Client: The target is the arabinose-binding/dimerisation domain of an AraC-type protein from metagenomes.

Target sequence: MKPFRSFARFQIRWKEALGRPECPYLYRWTFLFFGYSIRLHHWLKSDDRRCFHDHSSSLISIILRGHYINVTPTGRHHVKAGSIWRAKAESRHYLDIPKGGAWTLLFFGRPYRKWCFWVDGHRRMRPLKYFHKYGIIQDENYQ

Starting nanobody, numbered sequentially along the chain: EVQLVESGGGVVQPGGSLRLSCVASRIFFYANFMAWYRQTPGNQRDWLATITDDGDTYYADSVKGRFTVSRDNAKNTVYLQMNSLRPEDTALYYCRDFFGNYWGQGTLVTVSS

Co-folded model of the target and the binder:
């Protein structure tokens, strides 16, 4: 079986596991069209909480089920089912996902920049370099 | 279950070149980062190179400038082009999802006169 269906202008990526294959933090379904995407996320565990990250495009998020904490430089913000929020690509955050998880529907614009982690509060670092330097989180209690 | 099959290993003289291939299968593909590693007997596997789905690459210092990782998403295949090979490059070579814990059989590269 193929990891995703590929036609140049349209792709469907079915139930991708992000993180470790045996212990993913997120399942994702993606419909890609002309660089835009609609994504369904089943969050099981938090983002990498060591650093904030940004995005390659602006996005709109709709919380379908469950709740989570959106952590930003200005604080921790509780977000629950029925909420709609949007973010510029440059916004920095990570999601703190409680037990029970959450389902979200996301709409991404066309990528126009490379997303990064923010290290030391002000320095952007590409994900490849970040994970090679700081390691891959192996469990929920990674320090 | 993810299956990864490496191929393209063989015997080559010092200074030579070789291209390794890695074919991935399964519908539950969780990460777009693919990586190459190598291992000599009795030692840990050493990371060599990583590539994202959009073509970003990162290399270990020991192979930078000599090895090139690339991918063909239509074929679910990742390649490692190895140039200017040296005897110390003799090893069993593995590809892997960067975030995964699965190891295949690997493909043997021998660099000798």
């Amino acid at each position: 079986m193929k990891p995703f269906r590929s036609f140049a202008r349209f792709q469907i990526r079915w139930k991708e596991a992000l993180g470790r294959p045996e212990c993913p933090y997120l399942y994702r379904w993606t419909f890609l069209f002309f660089g835009y995407s609609i994504r369904l996320h089943h969050w099981l565990k938090s983002d990498d909480r060591r650093c904030f990250h940004d995005h390659s495009s602006s996005l709109i998020s709709i919380i379908l089920r469950g709740h989570y904490i959106n952590v930003t430089p200005t604080g921790r913000h509780h977000v629950k089912a029925g909420s709609i929020w949007r973010a510029k690509a440059e916004s920095r955050h990570y999601l703190d996902i409680p037990k029970g998880g959450a389902w979200t529907l996301l709409f991404f614009g066309r990528p126009y920049r490379k997303w990064c982690f923010w290290v030391d509060g002000h320095r952007r670092m590409r994900p490849l370099k970040y994970f090679h330097k700081y390691g891959i989180i192996q469990d929920e209690n990674y320090q | 279950e993810v299956q990864l099959v490496e191929s393209g290993g063989g015997v080559v003289q010092p200074g030579g070149s070789l291209r390794l291939s890695c074919v991935a299968s399964r519908i539950f593909f969780y990460a777009n980062f693919m990586a190459w590693y190598r291992q000599t007997p009795g030692n840990q596997r050493d990371w060599l190179a990583t590539i994202t789905d959009d073509g970003d690459t990162y290399y270990a210092d020991s192979v930078k400038g000599r090895f090139t990782v690339s991918r063909d998403n239509a074929k679910n295949t990742v390649y490692l082009q190895m140039n200017s090979l040296r005897p110390e490059d003799t090893a069993l070579y593995y590809c892997r999802d960067f975030f995964g814990n699965y190891w295949g059989q690997g493909t043997l590269v021998t660099v000798s006169s």

Consultant: All structures and effects here come from a model's predictions, with no binding measurements behind them.

Client: What do F28W in CDR1 and Y58W in CDR2 do together?

Consultant: Computed binding is essentially unchanged, so the start remains the baseline. W58 keeps the tyrosine's packing on target L128 and H132 and adds K129. Position 28 goes from grazing target K15 to resting on A17. However, the pose shifts: binder A31 meets target E16, while binder Y30 leaves A17 and P21. The larger rings seem to trade one set of contacts for another.

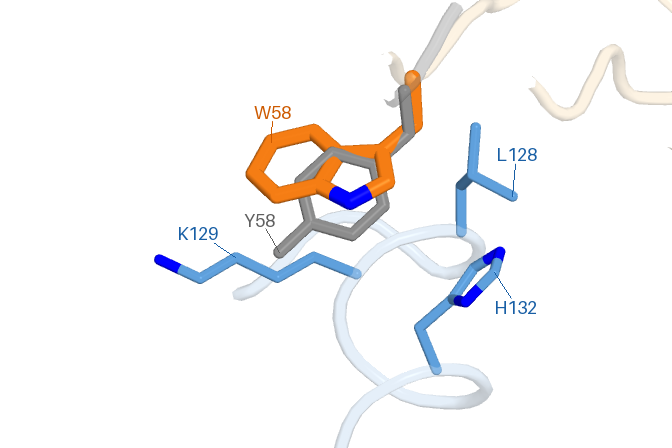
Y58W beside target L128, K129 and H132, with the old side chain gray, the new one orange and the target blue. Only one of the repeated predictions is pictured each time, with dashes for its possible hydrogen bonds; only those that persist from model to model count as bonds in the text.

Client: And Y58L alone?

Consultant: It is predicted to improve binding and becomes the baseline. Leucine covers the same target residues as tyrosine, L128 and H132, and binder T50 now packs against H132 too. A compact hydrophobic side chain may let this face sit more snugly on the target helix.

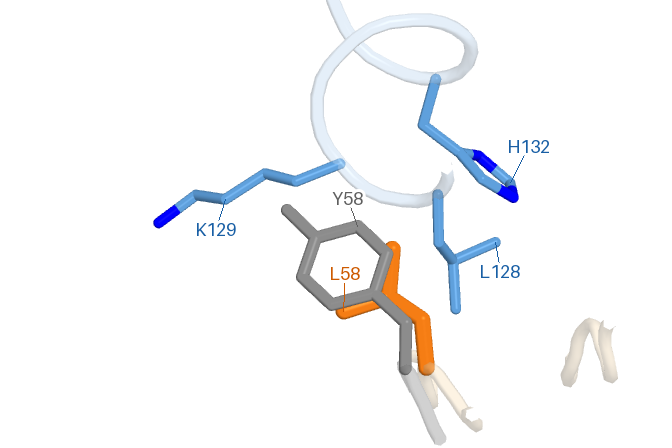
Y58L with target L128, K129 and H132.

Client: What about F98Y and Y102R, both in CDR3?

Consultant: The pair is predicted to strengthen binding, and both carry forward. Y98 still lies on target F131 and I136, but swaps packing on H132 for a hydrogen bond to its backbone. R102 rests on target E22 as the tyrosine did, now with a complementary charge. The backbone of binder N101 also gains a hydrogen bond to E22, although binder T50 loses its hold on H132. Either mutation could account for the gain.

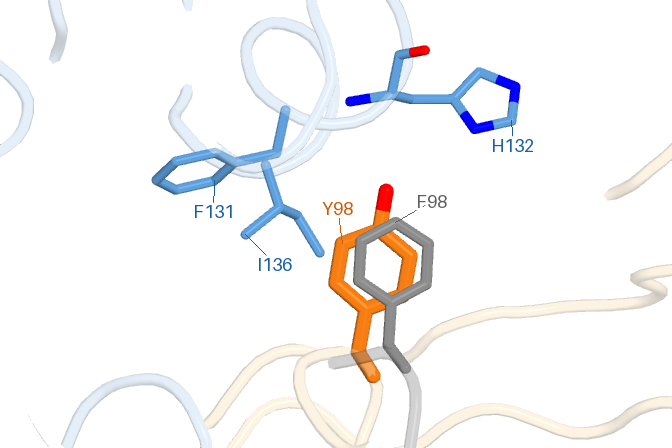
F98Y with target F131, H132 and I136.

Client: How does A31E in CDR1 fare?

Consultant: It is expected to hurt and is dropped. Alanine sits against target E16 and L18, whereas glutamate forms a salt bridge with target R39 in a shifted pose. CDR3 loses contacts with target R20, P21 and E22, which probably outweighs the new charge pair.

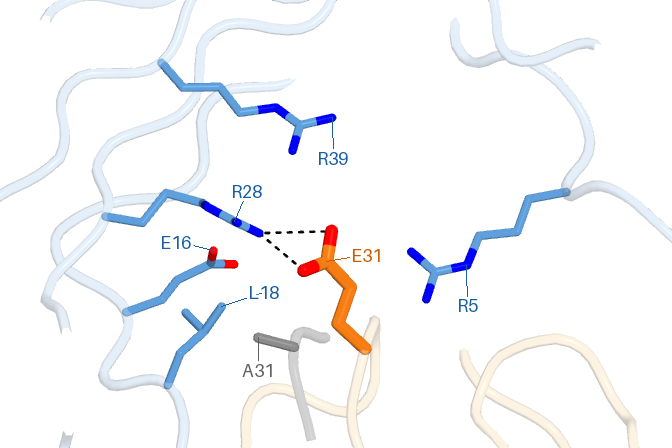
A31E with target R5, E16, L18, R28 and R39.

Client: Suppose D56I in CDR2 is combined with R102K?

Consultant: Computed binding goes down, and the baseline stays. Binder D56 forms a salt bridge with target R126, which uncharged isoleucine cannot replace; it only brushes R126 and L128. K102 makes less contact with target E22 than arginine does, and binder Y98 slips off target I136. Both sites give something up, so the cost cannot be assigned to one.

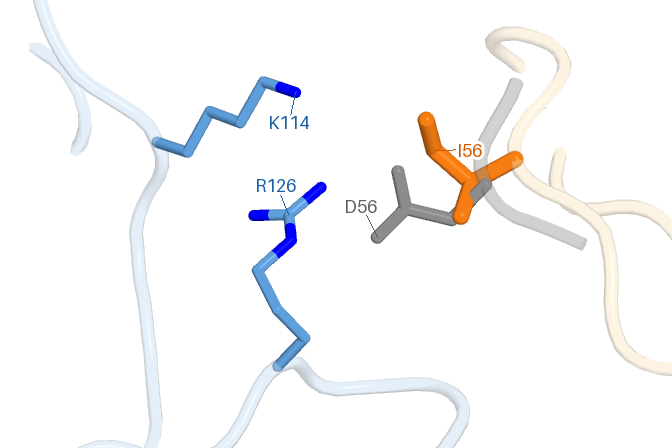
D56I with target K114 and R126.

Client: What comes of D97P with Y98K in CDR3?

Consultant: Predicted binding holds level, and neither is adopted. Proline packs on target P21 just as aspartate does. Lysine loses the tyrosine's contacts with target F131 and I136 and its hydrogen bond to H132. Meanwhile, binder R26 and I27 gain hydrogen bonds to the target backbone at W14, K15 and A17, which may compensate.

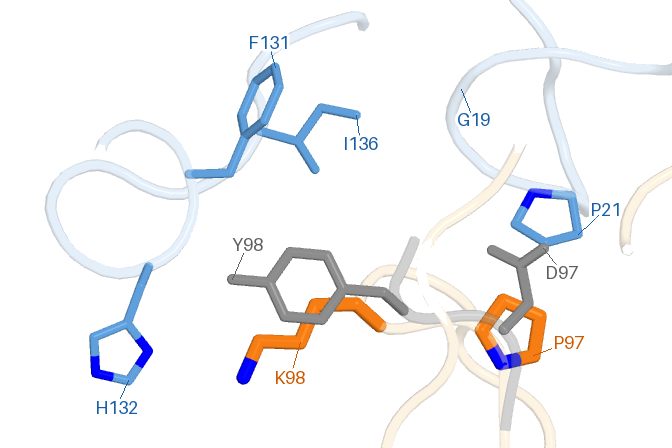
Y98K and D97P with target G19, P21, F131, H132 and I136.

Client: And L58I together with R102K?

Consultant: That design is predicted to bind more weakly and is set aside. Isoleucine still contacts target L128 and H132, while lysine again has only a light touch on target E22. R102K is common to this round and the D56I round, which makes it a suspect, but isoleucine's different branching could also matter.

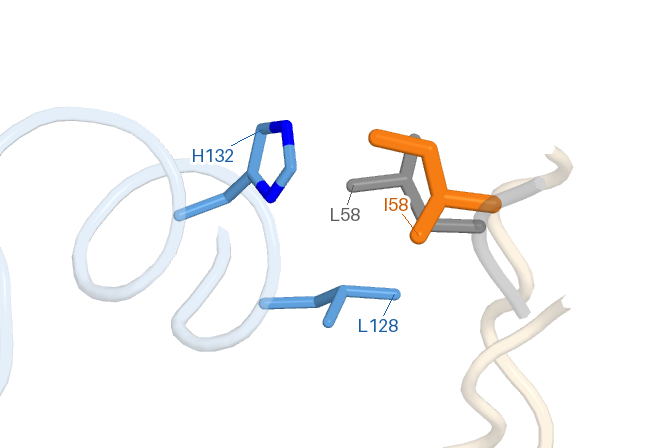
L58I with target L128 and H132.

Client: What happens with N32S in CDR1 and T57M in CDR2?

Consultant: They are expected to help, and both join the baseline. N32 only skims target A17, and serine has no lasting target contact. Position 57 grazes target L128 as either threonine or methionine. The contacts do not explain this gain.

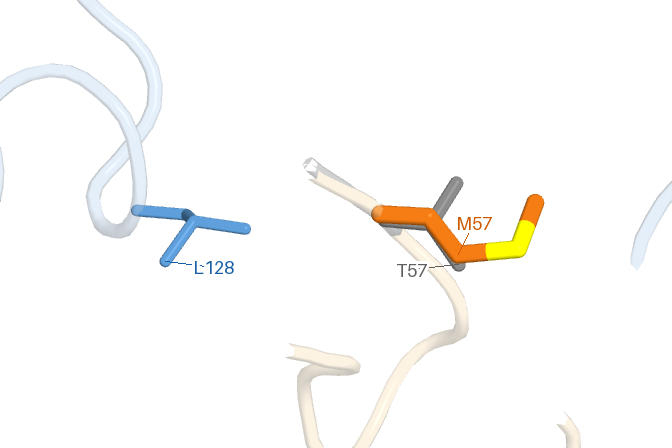
T57M beside target L128.

Client: How about F28V with G100A in CDR3?

Consultant: Computed binding hardly moves, so the baseline stands. Valine gives up the phenylalanine's packing on target R13 and E16. Alanine adds a methyl group and settles on target P21, which glycine barely reaches. The changes may cancel, or each may matter little.

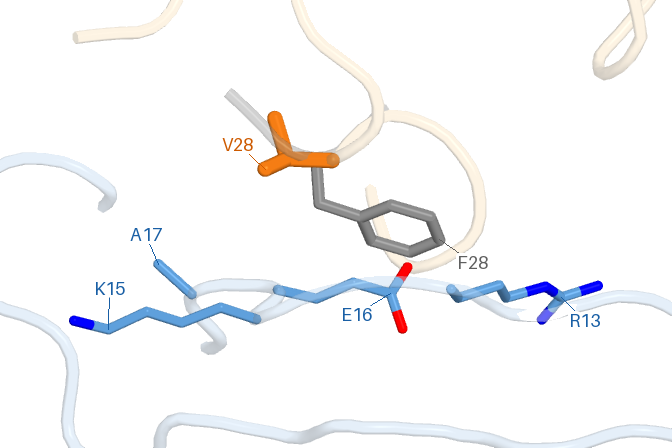
F28V with target R13, K15, E16 and A17.

Client: What does A31E do on the present baseline?

Consultant: It is predicted to impair binding severely and is not kept. In place of alanine's contact with target L18, glutamate makes a salt bridge to target R39 and a hydrogen bond to target S56. The pose moves again, and binder D97, F99 and R102 lose their packing on target P21, R20 and E22, respectively. The new polar contacts appear to come at CDR3's expense.

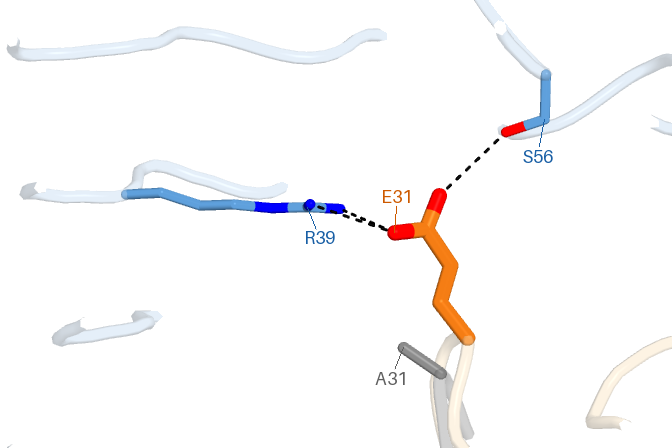
A31E with target R39 and S56, with the old binder laid onto the new pose.

Client: And F28P?

Consultant: This is predicted to weaken binding, so phenylalanine stays. Proline retains target E16 but loses R13, and binder F33 comes away from target P127. Since valine is tolerated here alongside G100A, proline's constraint on the CDR1 backbone may matter more than the missing aromatic ring.

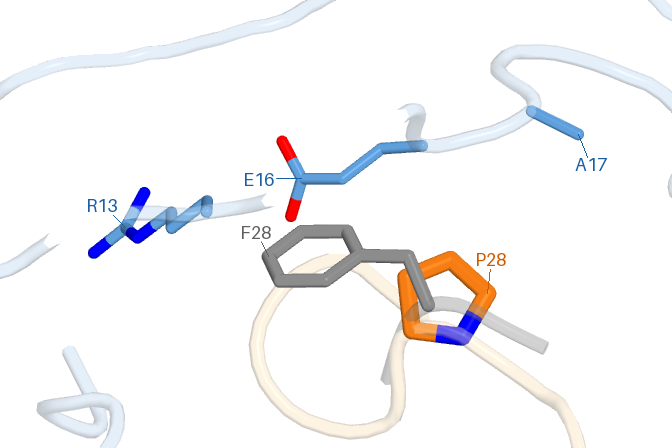
F28P with target R13, E16 and A17.

Client: What is the effect of L58V?

Consultant: Computed binding drops sharply, and leucine remains. Valine keeps target L128 but no longer reaches H132. One carbon shorter, it seems unable to span both helix residues as tyrosine, tryptophan, leucine and isoleucine do.

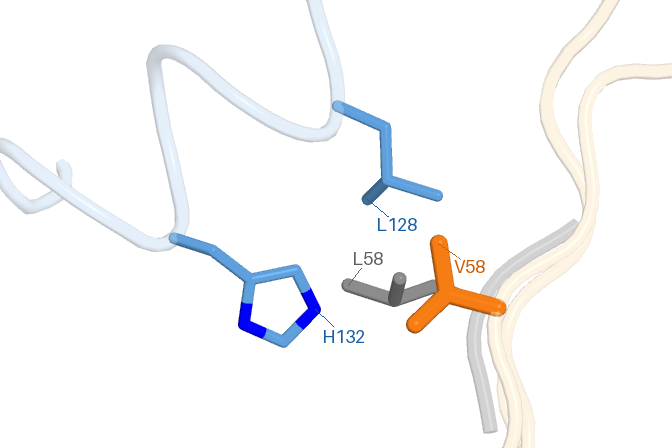
L58V with target L128 and H132.

Client: What about T50G in CDR2?

Consultant: It is expected to hurt badly and is discarded. Threonine packs against target L128, which glycine scarcely contacts. Binder F33 gains target F131, and binder L58 moves from target H132 to K129, while CDR3 loses packing on target R20 and P21. Removing the side chain probably leaves a gap that unsettles the wider interface.

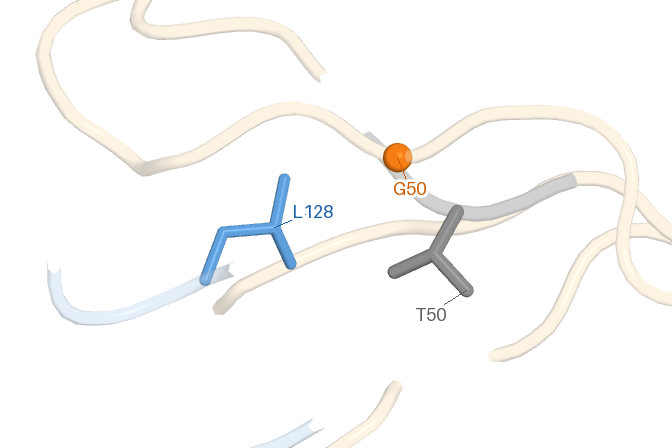
T50G beside target L128.

Client: And D54G with L58P, both in CDR2?

Consultant: The pair is predicted to weaken binding greatly, leaving the baseline in place. In that baseline, D54 forms a salt bridge with target R126, and L58 covers target L128 and H132. The mutant has no reliable pose, so its contacts cannot be read. Losing the charge could be responsible, as could proline distorting the binder's backbone.

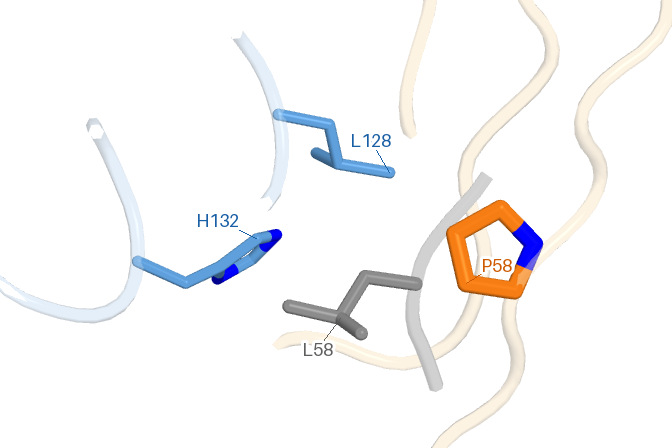
L58P with target L128 and H132.

Client: How do D97N and N101R in CDR3 fare?

Consultant: This design is predicted to bind more tightly and becomes the baseline. N97 keeps the packing on target P21 while shedding a negative charge. R101 retains the backbone hydrogen bond to target E22 and reaches further than asparagine, hydrogen bonding to Q138 and packing on Q143, despite the like charge of target R20 nearby. Binder A31 and F99 gain backbone hydrogen bonds to target E16 and R20, and binder F28 meets target W14. Arginine's reach is a plausible contributor, but neither mutation appears alone.

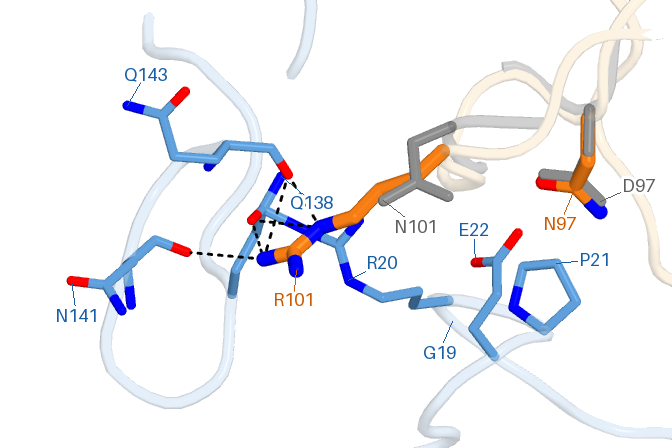
N101R and D97N with target G19, R20, P21, E22, Q138, N141 and Q143.

Client: What if A31E is now paired with D54E?

Consultant: Predicted binding stays about the same, and the baseline is retained. E31 keeps alanine's contact with target L18 and forms salt bridges with target R13 and R28, but loses the backbone hydrogen bond to E16 and sits near that residue's negative charge. E54 preserves the salt bridge to target R126 and adds a hydrogen bond to W115. CDR1 shifts some contacts toward target A17, and binder Y98 leaves target L128. This time CDR3 keeps its grip on target R20 to E22, which may be why glutamate is tolerated.

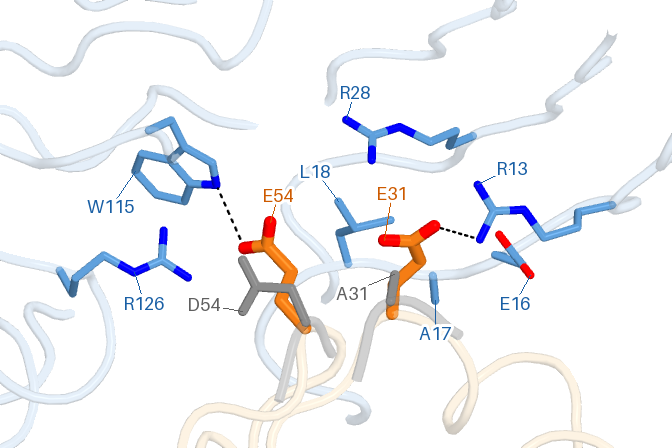
A31E and D54E with target R13, E16, A17, L18, R28, W115 and R126.

Client: And F28Y with Y98V?

Consultant: Computed binding falls steeply, so neither is kept. Position 28 moves from target W14 and E16 to P21 and E22, hydrogen bonding to E22. Valine loses the tyrosine's packing on target L128 and only grazes I136. Binder R26 and Y30 gain contacts, but the backbone hydrogen bonds from binder A31, F99 and R102 to target E16, R20 and E22 disappear. That lost network is a likely cause, though either mutation could trigger it.

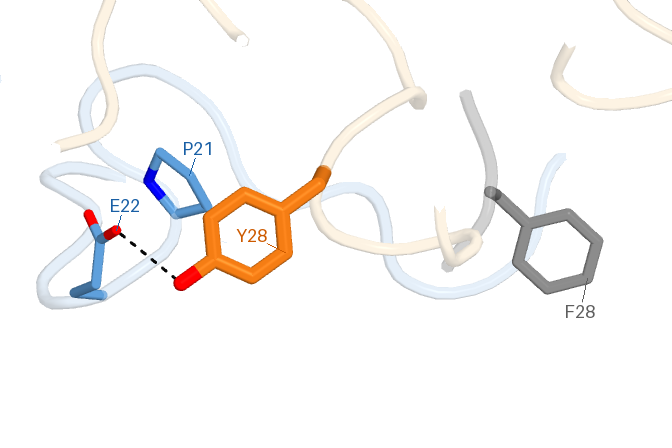
F28Y with target P21 and E22, with the old binder laid onto the new pose.

Client: Which design is best overall?

Consultant: The baseline from the D97N and N101R round, which also carries N32S, T57M, Y58L, F98Y and Y102R. It is predicted to bind far more tightly than the start, with a confidently modelled interface.

Final sequence: EVQLVESGGGVVQPGGSLRLSCVASRIFFYASFMAWYRQTPGNQRDWLATITDDGDMLYADSVKGRFTVSRDNAKNTVYLQMNSLRPEDTALYYCRNYFGRRWGQGTLVTVSS

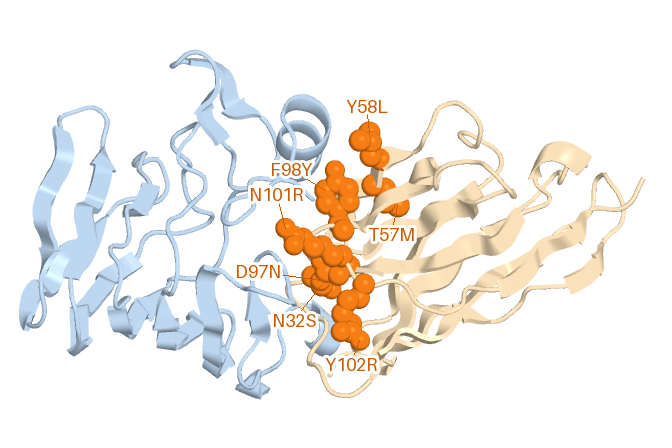
The whole final complex, with the target pale blue, the binder pale orange and side chains that differ from the start as orange spheres.

Client: So what does this target want from a binder?

Consultant: The predictions favor close packing on the target helix from P127 to H132, supplied by binder F33, W47, T50, T52 and L58. Position 50 needs a side chain, and leucine suits 58 best among those tried. Aromatic binder Y98 and F99 extend the packing to target I136, while acidic residues at binder 54 and 56 pair with target R126.

Along the target's W14 to E22 stretch, the predictions favor binder F28, Y30 and a small A31, plus backbone hydrogen bonds from CDR1 and CDR3. Arginines at binder 101 and 102 appear to suit the region around target E22 and Q138, although both arrive with partner mutations.

They argue against glycine at binder 50, valine at 58 and proline at 28, and, less certainly, against proline at 58, lysine at 102 or removing either acidic CDR2 contact. Glutamate at binder 31 is neutral at best: a new salt bridge is not expected to help when it pulls CDR3 off the target's R20 to E22 loop.